Changing a minibinder against a hemerythrin-like protein

The target was a hemerythrin-like domain-containing protein from Gammaproteobacteria, possibly a single domain of it.

Target sequence: MMEEYDWLFHEHSIQEEMLEDCNEAANLLLWDECKETFNIMITMMKTHMALEEEVIYPAYERHPDLPQDPVKALRLEHDHLVQRFSDLYQILKKRNSEHLVSAIKLAILDLNHHHDKEEDFFPPMAGHLLLP

Starting minibinder: SRRAMVEAKQVLLENLKKEVKKAETPEEESKIIYAFFKIAQIITKNPDRDFTAEEVEKMFLEKVKKLLSQ

In silico complex, binder last:
Amino acid sequence: MMEEYDWLFHEHSIQEEMLEDCNEAANLLLWDECKETFNIMITMMKTHMALEEEVIYPAYERHPDLPQDPVKALRLEHDHLVQRFSDLYQILKKRNSEHLVSAIKLAILDLNHHHDKEEDFFPPMAGHLLLP
Amino acid sequence: SRRAMVEAKQVLLENLKKEVKKAETPEEESKIIYAFFKIAQIITKNPDRDFTAEEVEKMFLEKVKKLLSQ
């Protein structure tokens, strides 16, 4: 396994753990903790997406010989996730525990699916182009 | 801390964006991106350490300089 992608896997794991922590905090009605954890997670996720969309994906896309559909799909999933998490924050602001817990469970599934795609994509495809 | 780690990675990303704009070849771009991953790995593996913006910039730019000289 390429050590350069260890941070990707760790970052994905941390994001998923923080969503679980948000879910637990919402169940326990610990709203300050839930909000702080959510805000840190979303900042991490958006920073990660900015790296991909502004640097990594363009570097890959400059090689028209390579399949472009995987990167196009990942970009669309980013838009979907941003909307999903915006909706979660609105629910969090209302402090509706049952609604938030249900919505977080769905968001975890979306996030897991997206991360699985990235973990399949980056080492074999982007690695040939972006790492010495 | 988690917050400090996230902030350090934001600083690292801003420095990456500045440096990749300077790349003249795909090989230079790849080396700059590789430097980013190496510094990101250091930050991730040291969660107890609160890296300052100045430390992050220095580590990254020194790594870029080393890789481009190769």

All structures and effects described here came from comparing computer predictions, and none was measured.

The first variant, Q10L, reduced predicted binding. In the binder's first helix, Q10 had rested against target T47, whereas leucine only grazed it. The longer, polar glutamine probably suited this threonine better. The starting design remained the baseline.

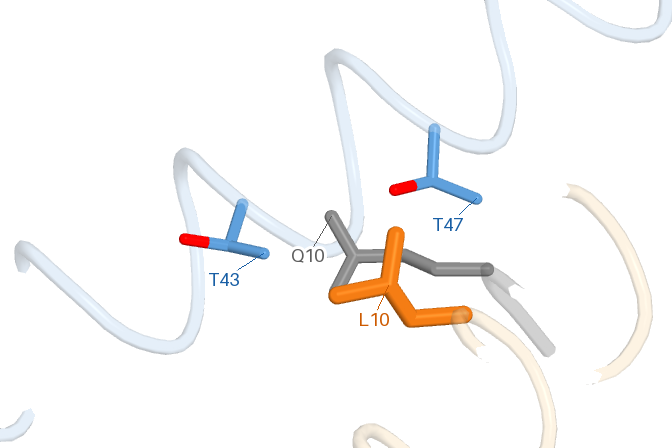
Q10L near target T43 and T47, with the old side chain in gray, the new one in orange and target residues in blue. Throughout, dashed lines are the polar contacts of just the one model drawn; a bond that most other predictions lack is treated as absent in the text.

F36H, in the second helix, gave a large predicted gain. Histidine touched the same target residues as phenylalanine, W7 and L51. Nearby, binder F37 gained contact with target Y5 while losing I56, and binder T44 reached W7. A smaller, more polar ring may have let the helix settle better, although the contacts did not fully explain so large an effect. This variant became the baseline.

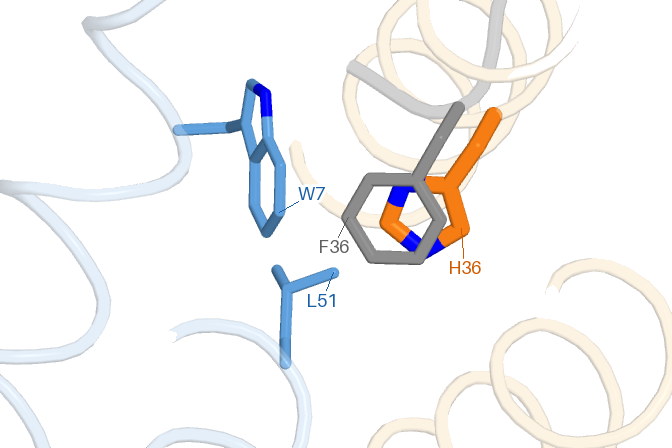
F36H with target W7 and L51.

V56I improved predicted binding. Neither side chain at this third-helix position made lasting contact with the target, so the effect was presumably indirect, perhaps through the extra carbon adjusting the binder's own packing. Elsewhere, binder S30 shifted its hydrogen bond from the backbone of target L130 to that of L129, and binder Y34 met L130. The change was carried forward with F36H.

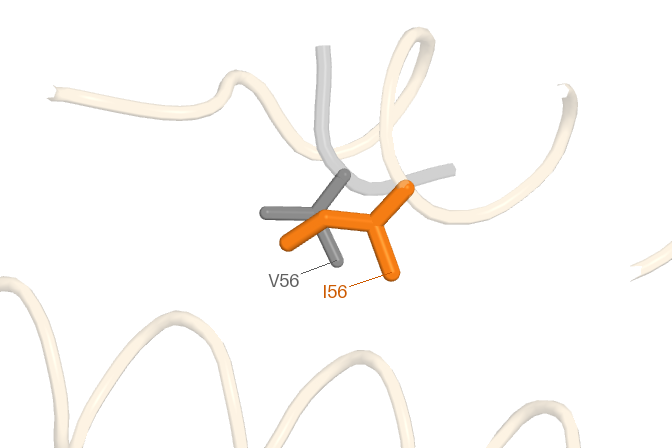
V56I, with no target residue close enough to be drawn.

S30Y was computed to be unfavorable. The small serine in the second helix had bonded to the backbone of target L129 and sat against L131. Tyrosine instead touched L130 and formed a hydrogen bond with target E4, while binder Y34 lost L130. The new bond apparently did not make up for disturbing the fit against the target's C-terminal tail, and serine stayed.

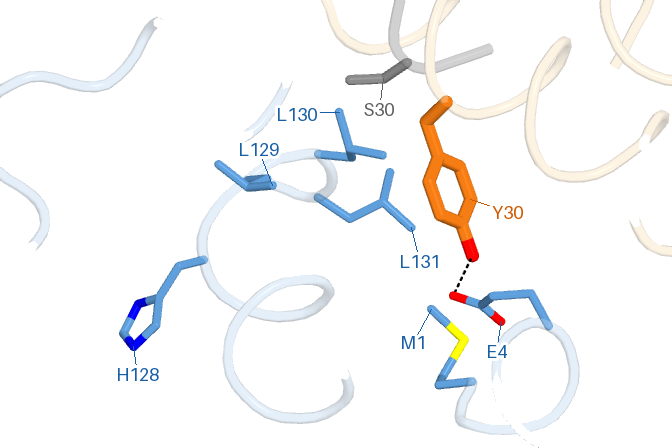
S30Y with target E4 and the stretch from H128 to L131.

K17Y brought a large predicted loss and was discarded. In the first helix, K17 had formed a salt bridge with target E54, which a neutral tyrosine could not supply. The variant could not be placed reliably on the target, so its contacts were unknown, but the missing charge pair was a plausible cause.

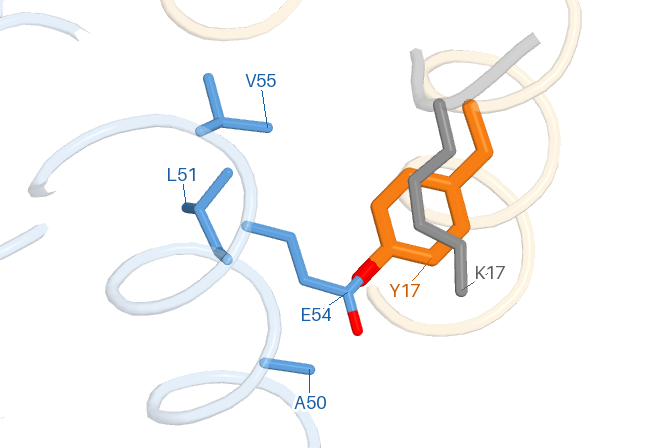
K17Y with target A50, L51, E54 and V55.

With R2E, predicted binding fell. Near the start of the first helix, arginine had lain across target I14 and M18 and paired with E17. Glutamate only brushed I14, M18 and I40. It probably covered this hydrophobic patch poorly, and it put a negative charge near the target's acidic E17 and D21. The baseline was retained.

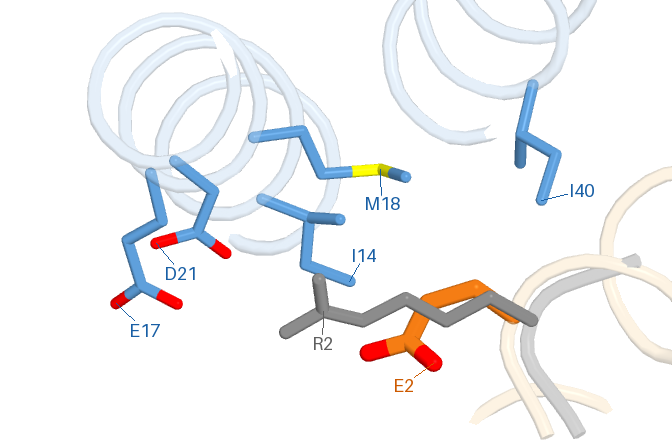
R2E with target I14, E17, M18, D21 and I40.

F37M also came out as a predicted loss. From the second helix, phenylalanine had reached target Y5, W7, L8, I56 and L130, of which methionine kept only Y5 and L130. Both side chains are hydrophobic, but the broad ring seemed to fill this pocket better than a flexible chain. Phenylalanine stayed.

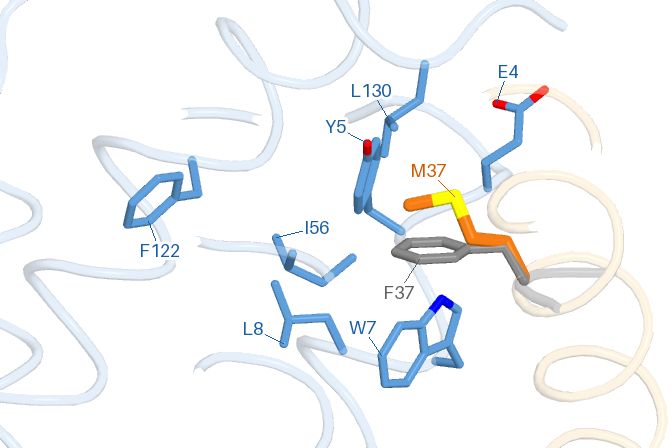
F37M among target Y5, W7, L8, I56, F122 and L130.

K31M reduced predicted binding and was dropped. Lysine in the second helix had only skimmed target L131 and P132. Methionine made firmer contact with L131, but binder L67 lost its contact with P132. The local gain may have come at the expense of a neighbor's fit against the tail.

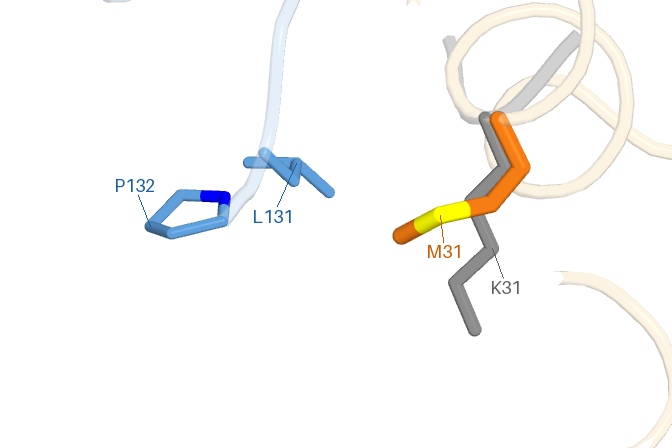
K31M with target L131 and P132.

H36F, which restored the original residue, was computed to be strongly unfavorable. Histidine had touched target W7 and L51, while phenylalanine now held only L51, and binder F37 lost target Y5. The preference for histidine therefore held with I56 present too, suggesting that the site wanted something other than hydrophobic bulk. H36 remained.

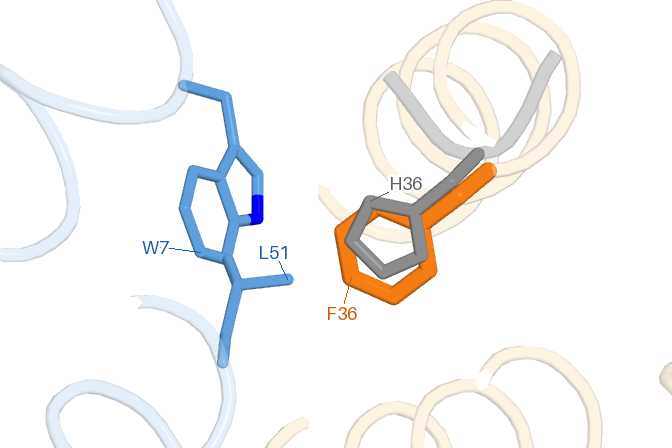
H36F with target W7 and L51.

R2L produced a predicted gain. Leucine kept arginine's contacts with target I14 and M18 and gave up the salt bridge to E17. Binder Q41 also lost its hydrogen bond to the backbone of target E3. Taken with R2E, this suggested that covering the nonpolar patch mattered more than pairing with a nearby charge. The change joined F36H and V56I in the baseline.

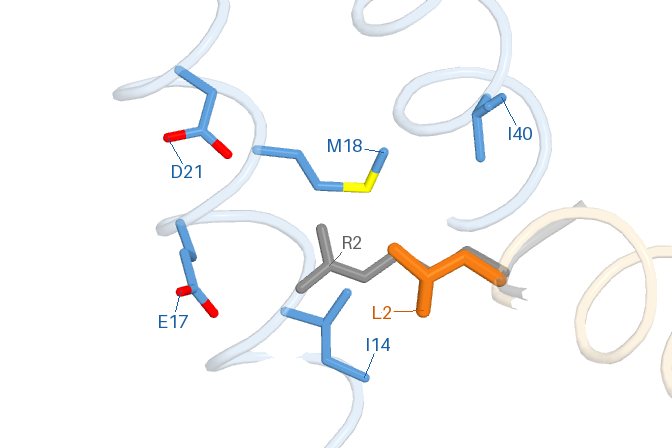
R2L with target I14, E17, M18, D21 and I40.

R3V left predicted binding essentially unchanged. Both side chains at this first-helix position leaned on target I40, so a short nonpolar group appeared to serve as well as arginine's long stem. Binder L2 picked up target I40 and M44 without a net benefit, and the change was not kept.

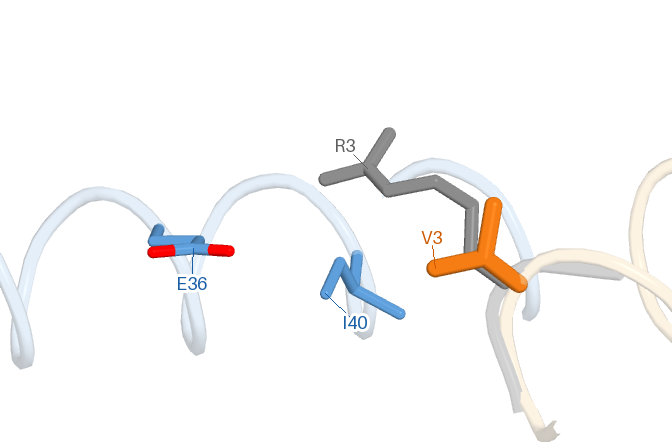
R3V with target E36 and I40.

S30F caused a large predicted loss. Phenylalanine touched target L129 but could not replace serine's hydrogen bond to its backbone, and the contact with L131 disappeared. Binder Y34 also lost target L130 and P132. As with tyrosine, a bulky ring seemed to disrupt the fit along the tail, so the baseline stood.

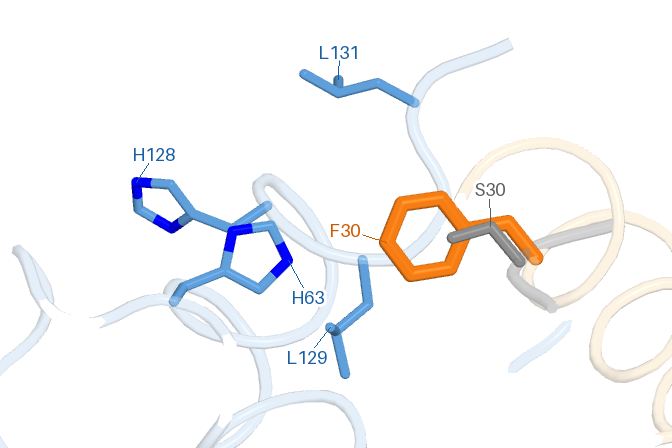
S30F with target H63, H128, L129 and L131.

K63A made no appreciable difference to predicted binding. Neither lysine nor alanine at this third-helix position stayed in touch with the target, which was consistent with a site that had little bearing on the interface. Lysine was retained.

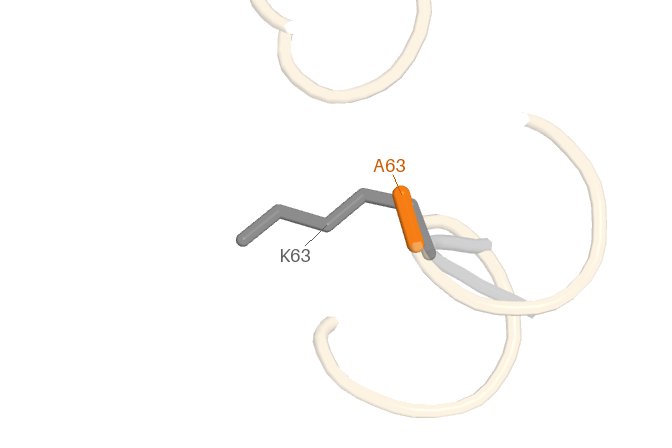
K63A, with no target residue near enough to be shown.

E29L sharply reduced predicted binding and was set aside. In the second helix, glutamate had sat against target A59 and formed a salt bridge with R62. Leucine scarcely reached either, and binder S30 and Y34 lost target L131 and P132, respectively. The charge pair likely helped hold this end of the helix in place.

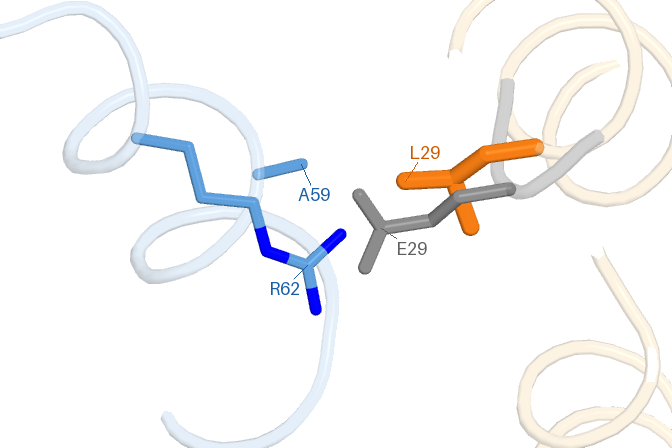
E29L with target A59 and R62.

H36R was computed to be highly unfavorable. Arginine kept target L51 and formed a new salt bridge with E11, but it lost W7, as did binder K9. With phenylalanine also faring poorly, the site appeared to prefer a compact, polar ring to either a larger nonpolar ring or a long charged chain. Histidine stayed.

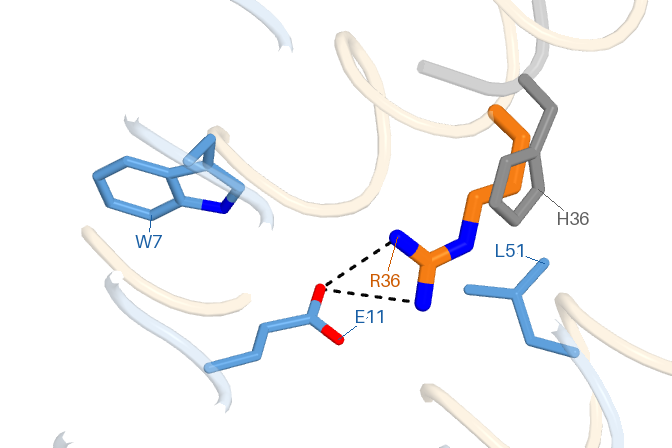
H36R with target W7, E11 and L51.

For S30L, the predicted loss was large, and the baseline was kept. Leucine touched target L129 without serine's hydrogen bond or its contact with L131, and binder Y34 again lost target L130. Every larger residue tried here shared these losses, pointing to a need for a small side chain able to bond to the backbone.

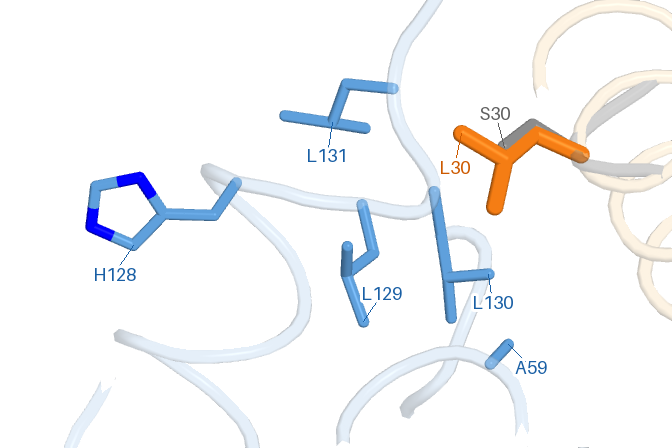
S30L with target A59 and the stretch from H128 to L131.

K17E greatly reduced predicted binding and was not adopted. Lysine had lain against target E54 and paired with its charge, whereas glutamate would be expected to repel it. No trustworthy binding arrangement emerged, so that reason remained an inference. Since the neutral tyrosine had also fared badly, losing the positive charge was the simplest shared explanation.

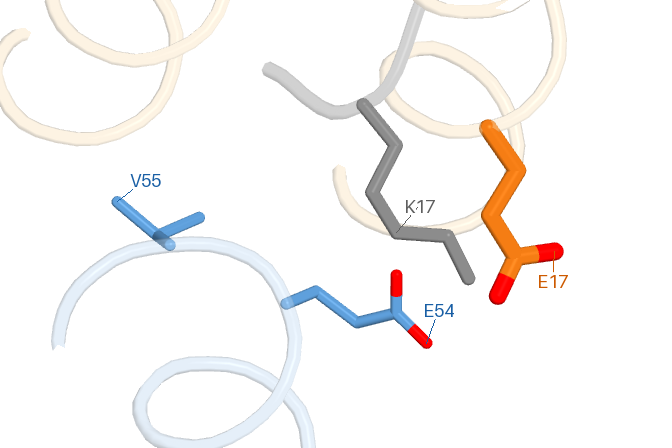
K17E with target E54 and V55.

The best design overall combined R2L, F36H and V56I. Its predicted binding was greatly improved over the start, and its interface was modelled with confidence.

Final minibinder: SLRAMVEAKQVLLENLKKEVKKAETPEEESKIIYAHFKIAQIITKNPDRDFTAEEIEKMFLEKVKKLLSQ

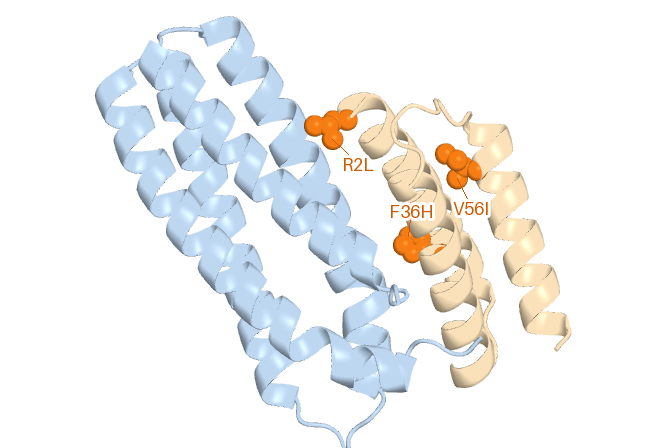
The final complex, with the target in pale blue, the binder in pale orange and the side chains that differ from the start as orange spheres.

Against this target, the predictions favored a hydrophobic center flanked by specific polar contacts. At the center, they preferred the broad ring of binder F37 in the pocket lined by target Y5, W7, L8, I56, F122 and L130, with a compact histidine at binder position 36 against target W7 and L51. Around it, they favored a positive side chain at binder 17 for target E54, a negative one at 29 for target R62, a small serine at 30 for the backbone of target L129, and glutamine over leucine at 10 beside target T47.

Nonpolar leucine was preferred at binder position 2, over target I14 and M18, and isoleucine at 56 appeared to help from outside the interface. Binder positions 3 and 63 tolerated the changes tried. Binder V6, K9, L13, L16, I33, Y34, A40, T44 and L67 also contacted the target, but their preferences were not tested.

The predictions argued against bulk at binder position 30, an acidic residue at 2, phenylalanine or arginine at 36, methionine at 31 or 37, and removing the charge at 17 or 29. They also cautioned against counting on a new hydrogen bond or salt bridge when it came at the cost of the fit around the target's W7 or its C-terminal tail.